# Side-chain replacements in a nanobody against a Gordonia protein

Target, a PH domain-containing protein from Gordonia: MGNYSDLDRQEWIRGLSVHLADRADDAPWMTAVRIGDQSVTYGDLVDSLHGYRRVVDSHYMSVESAITAAVLHNIPSLAEMSPRDLARSMQEIVQWLGRDLGPIRSTLRSVV

Starting nanobody, numbered sequentially rather than by an antibody scheme: QVQLQESGGGLVQAGGSLRLSCAASGTGYIILHMGWYRQAPGKEREFVATIKSDGSTYYADSVKGRFTISRDNAKNTVYLQMNSLKPEDTAVYYCAVFVRPRSDPEGRYRYWGQGTQVTVSS

Predicted starting complex, target first:
């Protein structure tokens, strides 16, 4: 009973990873994220995400952590921020990347 | 594992033409896109044109009508015909391929060429 929000978040994150792969398959040249004068395309983001997913399988890193690592890999200026600013920026980036998925609560499960 | 060999860059006067080519070699991949990006000094790399495996083409607005991307499937080679060149087209042009490995159908990889310099004098 106590982990419904965690399950909804995990399902949303898995949906995000699928969405990113679909965007990259369709339009790998399109900018996924821009921060200042640095940016990353869907193709490069997904290439890095796949690389980090291999590490996650070996080192117990979550899919969410692999997405975070792929963003940092491609926009290294983020690593120069304070921990507070980086955490806020990363949250905004993840929400931006998943803007077409709707809010987490829209992923309702059926009651059996 | 994909190797890219670019050619065709150089110096040309404004209004002139150049043709870039990029040969992709290697086995065990399905090529989803072959294309071109460019980077001027002090600027980030930008998309120029791509061609999908089904022959569909896409262009940046700044090059539409002047550049034509094409592909020779037998040679796994992509070409960029650049006409009506302007000084603002001056950049290093990079070939890029986006692939799916046959042995890892969930894998997606982007490979970059070494780059070839295009300089358009006014």
């Amino acid at each position: 009973m106590g982990n419904y929000s965690d399950l909804d978040r995990q399902e949303w994150i898995r949906g995000l990873s699928v969405h990113l792969a679909d965007r990259a398959d369709d339009a790998p040249w399109m900018t996924a994220v821009r921060i200042g004068d640095q940016s990353v395309t869907y193709g490069d983001l997904v290439d890095s995400l796949h690389g980090y997913r291999r590490v996650v399988d070996s080192h117990y890193m979550s899919v969410e952590s692999a997405i975070t690592a792929a963003v940092l890999h491609n926009i290294p200026s983020l690593a120069e921020m304070s921990p507070r600013d980086l955490a806020r920026s990363m949250q905004e980036i993840v929400q931006w990347l998943g803007r077409d998925l709707g809010p987490i609560r829209s992923t309702l499960r059926s009651v059996v | 594992q994909v190797q890219l060999q670019e050619s065709g860059g150089g110096l040309v006067q404004a209004g002139g033409s150049l043709r870039l080519s990029c040969a992709a070699s290697g086995t065990g991949y399905i090529i989803l896109h072959m294309g071109w990006y460019r980077q001027a000094p002090g600027k980030e790399r930008e998309f120029v044109a791509t061609i999908k495996s089904d022959g569909s083409t896409y262009y940046a607005d700044s090059v539409k009508g002047r550049f034509t991307i094409s592909r020779d499937n037998a040679k796994n080679t992509v070409y960029l015909q650049m006409n009506s060149l302007k000084p603002e087209d001056t950049a290093v042009y990079y070939c890029a391929v986006f692939v799916r490995p046959r042995s890892d159908p969930e894998g997606r990889y982007r490979y970059w060429g070494q780059g070839t310099q295009v300089t358009v004098s006014s």

All structures and binding effects here are computed, not measured.

## Trial 1: Asn107, Lys109, Asn110

Q: Do asparagine in place of Gly107, lysine in place of Tyr109 and asparagine in place of Arg110, all in the binder's CDR3, improve or spoil binding?

A: They greatly improve predicted binding, and this design becomes the incumbent. Tyr109 lies against target His50, whereas lysine forms a salt bridge with target Asp47, plausibly suiting this acidic patch. Asn110 trades arginine's salt bridge to target Asp44 for a hydrogen bond and loses target Pro28. Asn107 only grazes target His50.

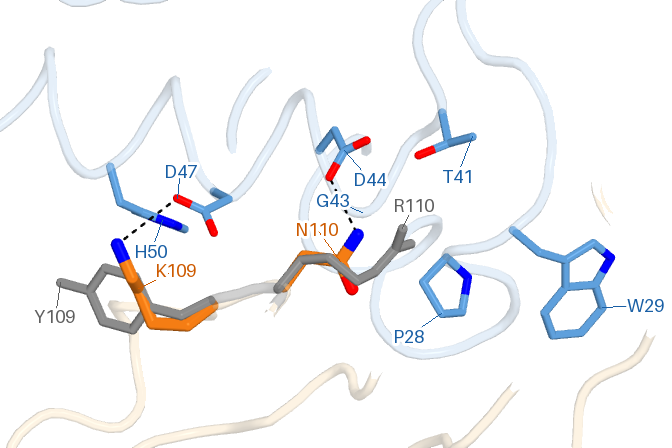
Asn110 and Lys109 near target Asp44, Asp47 and His50, with old side chains gray, new ones orange and target residues blue. Each close-up shows one of several predicted models, with close polar atoms joined by dashes; the discussion ignores those that don't recur across predictions.

## Trial 2: Gly107, Tyr110

Q: With glycine in place of Asn107 and tyrosine in place of Asn110, what happens to binding?

A: Predicted binding increases, and both replacements carry forward. Tyr110 gives up the hydrogen bond to target Asp44 but spreads across target Gly43, Asp44 and Asp47, keeping its backbone bond to the last. Position 107 remains peripheral, while binder Asp104 gains a hydrogen bond to target His50.

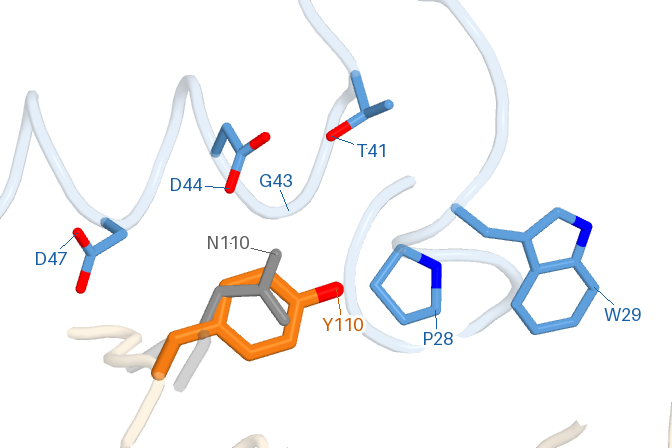
Tyrosine in place of Asn110, beside target Gly43, Asp44 and Asp47.

## Trial 3: Lys32, Tyr98, Ser106

Q: Do lysine in place of Leu32, tyrosine in place of Phe98 and serine in place of Glu106 enhance binding?

A: No, they reduce predicted binding. Lys32 in CDR1 gains a salt bridge to target Asp25, and position 106 stays marginal. Tyr98 hydrogen-bonds to the backbone of target Gly43 but loses phenylalanine's contact with target Val46. That nonpolar contact may outweigh the new polar bonds.

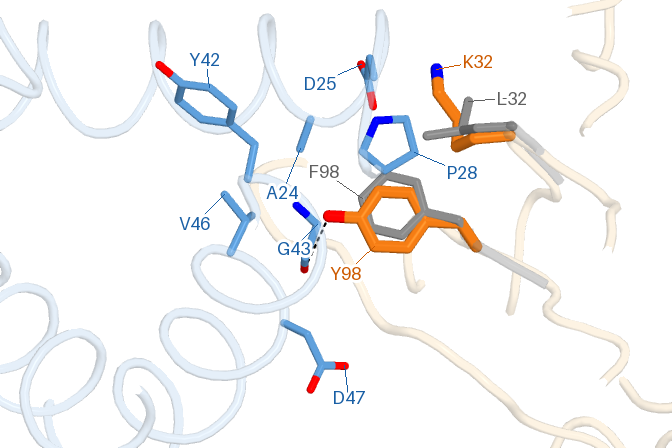
Tyr98 and Lys32 near target Asp25, Gly43 and Val46.

## Trial 4: Tyr98, Glu107, Asp109

Q: How does the variant with tyrosine in place of Phe98, glutamate in place of Gly107 and aspartate in place of Lys109 compare with the incumbent?

A: It is predicted to bind far more weakly. Asp109 turns the salt bridge with target Asp47 into a likely repulsion. Tyr98 retains only target Ala24, losing Pro28, Gly43 and Val46, although Glu107 settles against target His50.

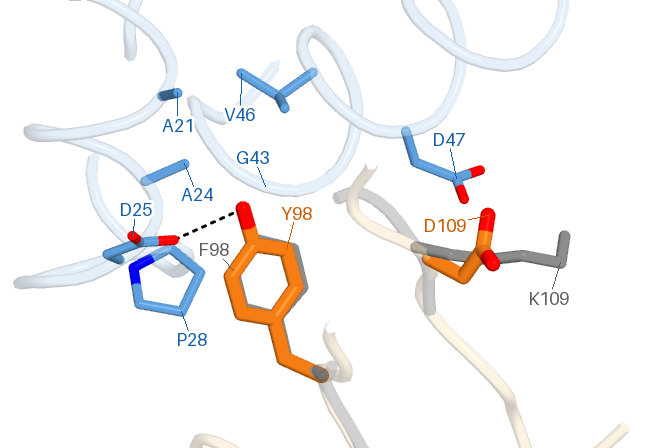
Tyr98 and Asp109 near target Ala24, Val46 and Asp47.

## Trial 5: Arg109, Asn110

Q: Do arginine in place of Lys109 and asparagine in place of Tyr110 help or hurt binding?

A: They seem to do neither in the model, so the incumbent stays. Arginine reproduces lysine's contacts with target Asp47 and His50, as their shared charge would suggest. Asn110 exchanges packing on target Asp44 for a hydrogen bond.

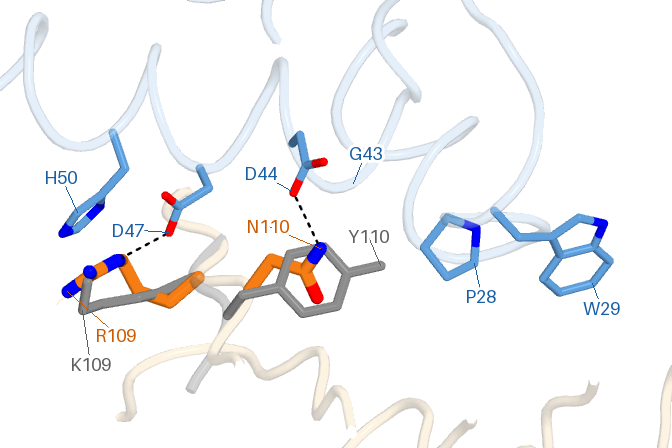
Asn110 and Arg109 beside target Asp44, Asp47 and His50.

## Trial 6: Arg58, Val101, Gly104

Q: What happens with arginine in place of Tyr58, valine in place of Pro101 and glycine in place of Asp104?

A: Predicted binding falls sharply, and no reliable pose emerges. The replacements remove a CDR2 ring resting on target Trp29, a hydrogen bond to target His50 and a proline that may stiffen CDR3. Any could be responsible.

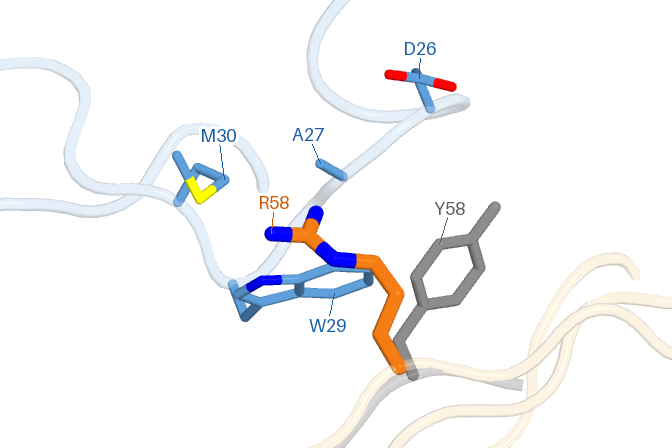
Arginine in place of Tyr58 near target Trp29, overlaid on the earlier design's pose.

## Trial 7: Phe32, Tyr98, Ala107

Q: Do phenylalanine in place of Leu32, tyrosine in place of Phe98 and alanine in place of Gly107 enhance binding?

A: No, predicted binding is much reduced, with the pose uncertain. Leu32 and Gly107 hardly reach the target, so suspicion falls on disturbing Phe98's largely nonpolar seat, though added bulk elsewhere could also matter.

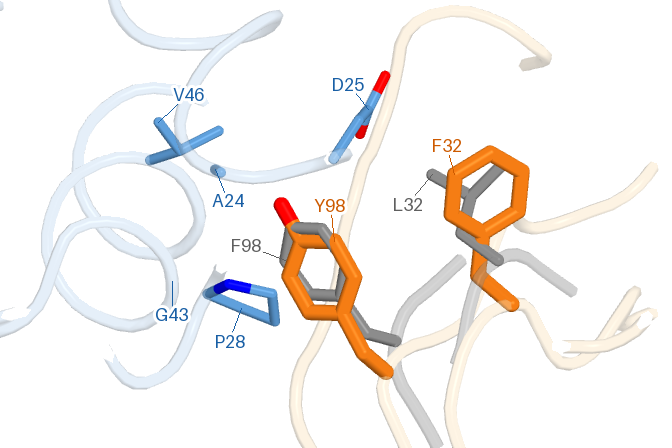
Tyr98 and Phe32 near target Asp25, Pro28 and Val46.

## Trial 8: Phe29, Tyr98, Tyr109

Q: How does the binder fare with phenylalanine in place of Tyr29 and tyrosine in place of both Phe98 and Lys109?

A: It is predicted to bind far more weakly. Tyr109 hydrogen-bonds to target Arg54 but forfeits the salt bridge to target Asp47, and Tyr98 again loses target Val46. Both losses may contribute. Binder position 29 makes no lasting contact either way.

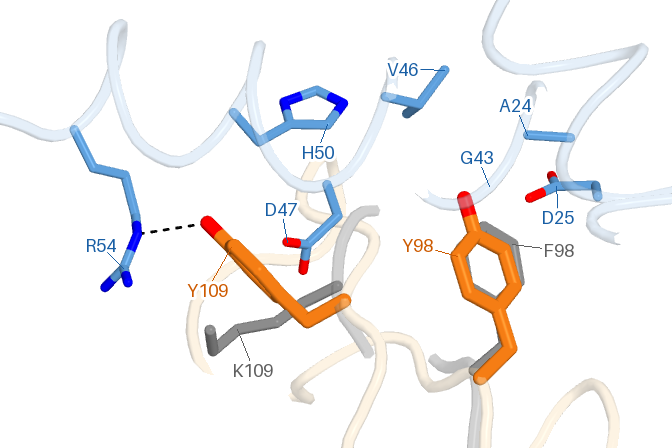
Tyr98 and Tyr109 near target Val46, Asp47 and Arg54.

## Trial 9: Ile98, Tyr106

Q: Do isoleucine in place of Phe98 and tyrosine in place of Glu106 improve or spoil binding?

A: They badly spoil predicted binding, leaving no dependable pose. Branched isoleucine may fail to cover target Ala24, Pro28, Gly43 and Val46 as the flat ring does. Tyr106 also adds bulk where glutamate merely brushes target Arg53.

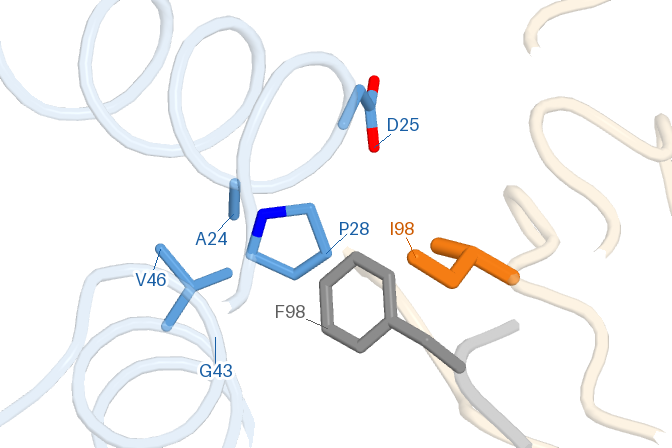
Isoleucine in place of Phe98, near target Ala24, Pro28, Gly43 and Val46.

## Trial 10: Ser101, Lys108

Q: With serine in place of Pro101 and lysine in place of Arg108, what happens to binding?

A: Predicted binding decreases steeply, and the model cannot place the binder confidently. Arg108 pairs with target Asp25 and lies against target Ala21 and Val46. Lysine keeps the charge but lacks the broad guanidinium group, which may matter. Ser101 could also loosen the loop.

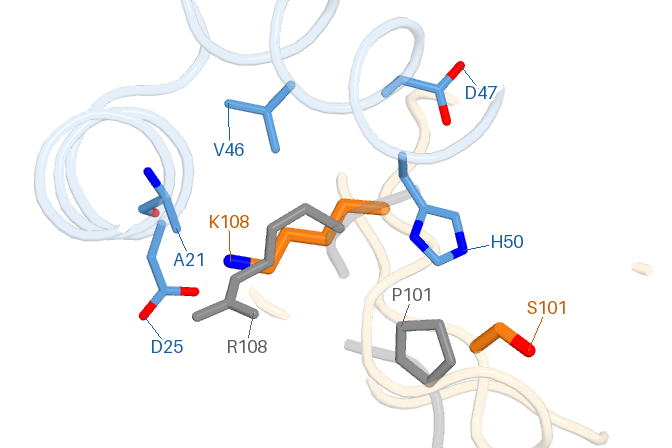
Lys108 and Ser101 near target Asp25, Val46 and His50.

## Trial 11: Val32, Thr101, Arg109

Q: Do valine in place of Leu32, threonine in place of Pro101 and arginine in place of Lys109 enhance binding?

A: No, predicted binding is essentially unaltered, and the incumbent stays. Val32 makes fuller contact with target Asp25, Arg109 preserves the salt bridge to target Asp47, and Thr101, like proline, skims target His50. Proline therefore looks dispensable, shifting suspicion in trials 6 and 10 toward the accompanying replacements.

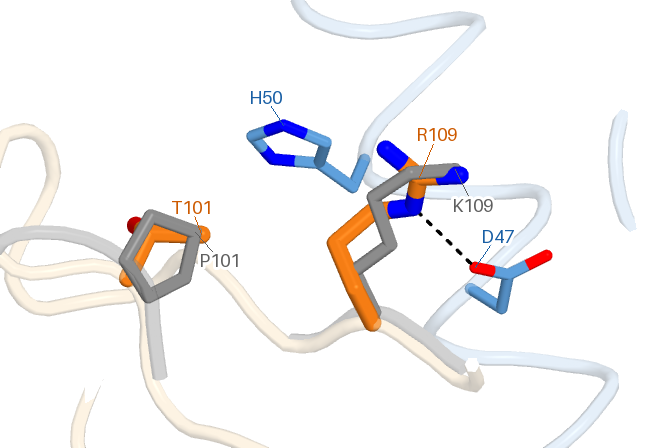
Arg109 and Thr101 near target Asp47 and His50.

## Trial 12: Tyr33, Leu50, Ile106

Q: How do tyrosine in place of His33, leucine in place of Thr50 and isoleucine in place of Glu106 compare with the incumbent?

A: The variant is predicted to bind more tightly and becomes the incumbent. In CDR1, Tyr33 keeps histidine's contacts and adds a hydrogen bond to the backbone of target Asp26, plus packing on target Asp25 and Trp29. Leu50 in CDR2 offers that tryptophan a greasier neighbor. Ile106 rests on target Val18 and Arg53, while binder Asp104 switches from target His50 to a salt bridge with Arg53. Better nonpolar packing may explain the gain, but no replacement is isolated.

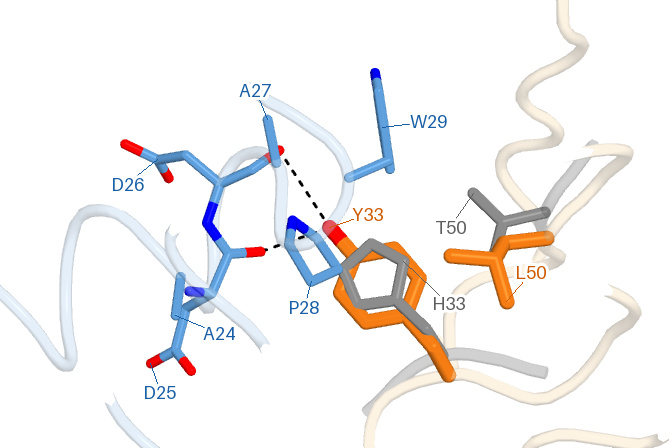
Tyr33 and Leu50 beside target Asp25, Asp26, Pro28 and Trp29.

## Trial 13: Ala100, Phe106, Tyr109

Q: Do alanine in place of Arg100, phenylalanine in place of Ile106 and tyrosine in place of Lys109 help or hurt binding?

A: They hurt predicted binding greatly. Phe106 keeps target Val18 but loses target Arg53, as does binder Asp104, suggesting the ring fits poorly. Lys109 by now contacts only target His50; tyrosine adds packing on target Asp47 but removes a positive charge. Position 100 has no persistent contact before or after.

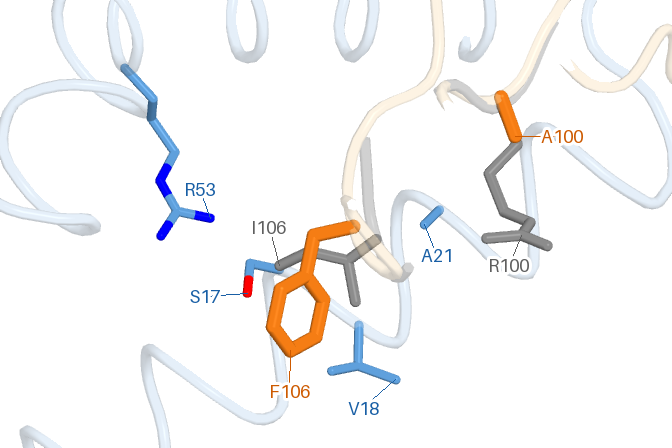
Phe106 and Ala100, with target Val18 and Arg53.

## Trial 14: Thr50, Tyr98, Tyr109

Q: What happens with threonine in place of Leu50 and tyrosine in place of both Phe98 and Lys109?

A: Predicted binding decreases. Thr50 still touches target Trp29 and Tyr109 gains a hydrogen bond to target Arg54, but Tyr98 loses target Val46. Binder Asp104 and Ile106 also let go of target Arg53, suggesting that CDR3 shifts.

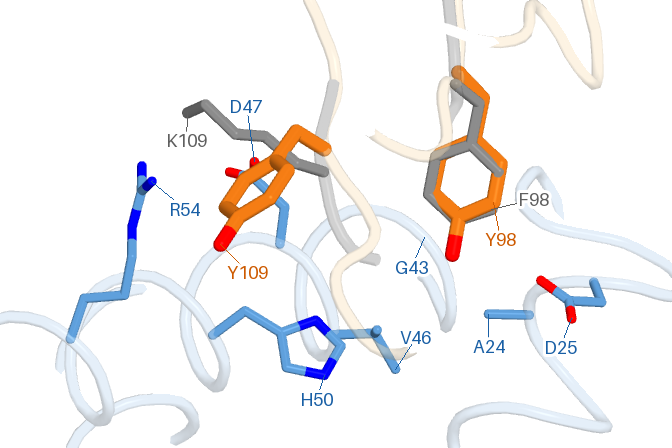
Tyr98 and Tyr109 near target Val46, His50 and Arg54.

## Trial 15: Ser58, Asn106

Q: Do serine in place of Tyr58 and asparagine in place of Ile106 enhance binding?

A: No, they greatly reduce predicted binding. Polar Asn106 only skirts target Val18, Ala21 and Arg53, losing isoleucine's close packing. Ser58 still meets target Trp29, presumably over less surface than the ring.

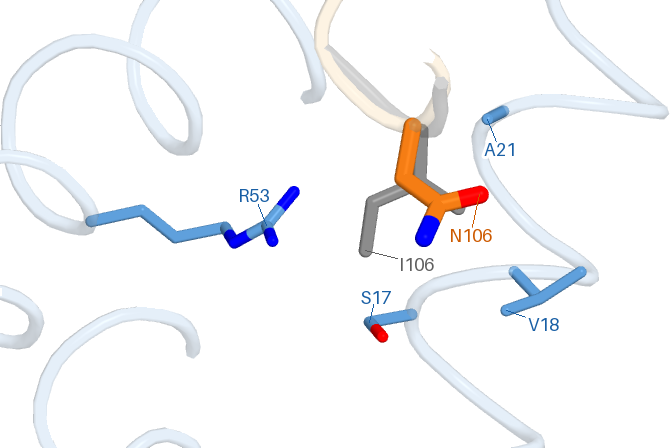
Asparagine in place of Ile106, near target Val18, Ala21 and Arg53.

## Trial 16: Ser104, Phe110

Q: How does the binder fare with serine in place of Asp104 and phenylalanine in place of Tyr110?

A: It is predicted to bind far more weakly, without a trustworthy pose. Serine cannot form aspartate's salt bridge to target Arg53. Phe110 lacks a hydroxyl, which may matter beside target Asp44 and Asp47, although tyrosine's hydroxyl shows no bond there.

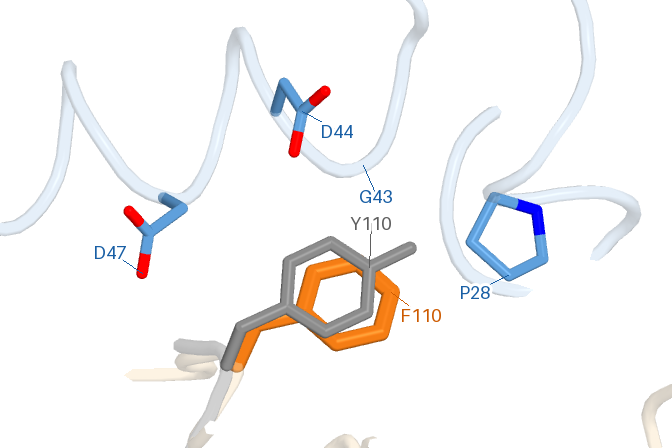
Phenylalanine in place of Tyr110 near target Asp44 and Asp47, overlaid on the earlier design's pose.

## Trial 17: Glu106, Ser107

Q: Do glutamate in place of Ile106 and serine in place of Gly107 improve or spoil binding?

A: They tend to spoil predicted binding. Ser107 gains a hydrogen bond to target His50, but Glu106 leaves target Val18 and Arg53 and just grazes target Ala21. The new bond apparently cannot repay the lost packing.

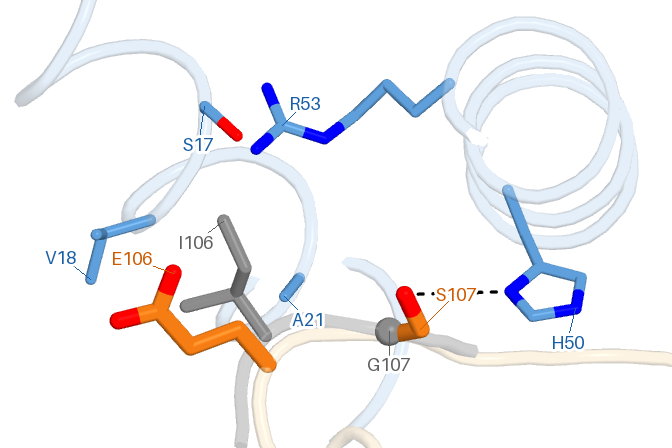
Glu106 and Ser107 near target Val18, His50 and Arg53.

## What this target wants from a binder

The best design comes from trial 12. It carries Tyr33, Leu50, Ile106, Lys109 and Tyr110, has a confidently modelled interface, and is predicted to bind far better than the start.

Final sequence: QVQLQESGGGLVQAGGSLRLSCAASGTGYIILYMGWYRQAPGKEREFVALIKSDGSTYYADSVKGRFTISRDNAKNTVYLQMNSLKPEDTAVYYCAVFVRPRSDPIGRKYYWGQGTQVTVSS

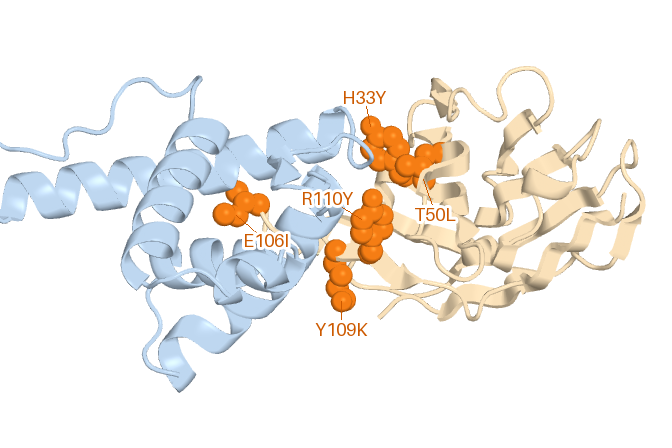
The final complex, with the target pale blue, the binder pale orange and side chains differing from the start as orange spheres.

The predictions favor aromatic and nonpolar side chains around target Trp29, supplied by binder Tyr33, Phe47, Leu50 and Tyr58, with Tyr33 also bonding to the target backbone. In CDR3 they favor Phe98 over target Ala24, Pro28, Gly43 and Val46, and aliphatic Ile106 against target Val18 and Arg53. Binder Asp104 and Arg108 provide opposite charges for target Arg53 and Asp25. Lysine or arginine suits binder position 109, near target Asp47 and His50, and tyrosine or asparagine suits 110.

They disfavor tyrosine or isoleucine at binder position 98, polar or aromatic residues at 106, aspartate or tyrosine at 109, and giving up Tyr58, Asp104 or Arg108. Because every trial combines replacements, each of these preferences is an inference.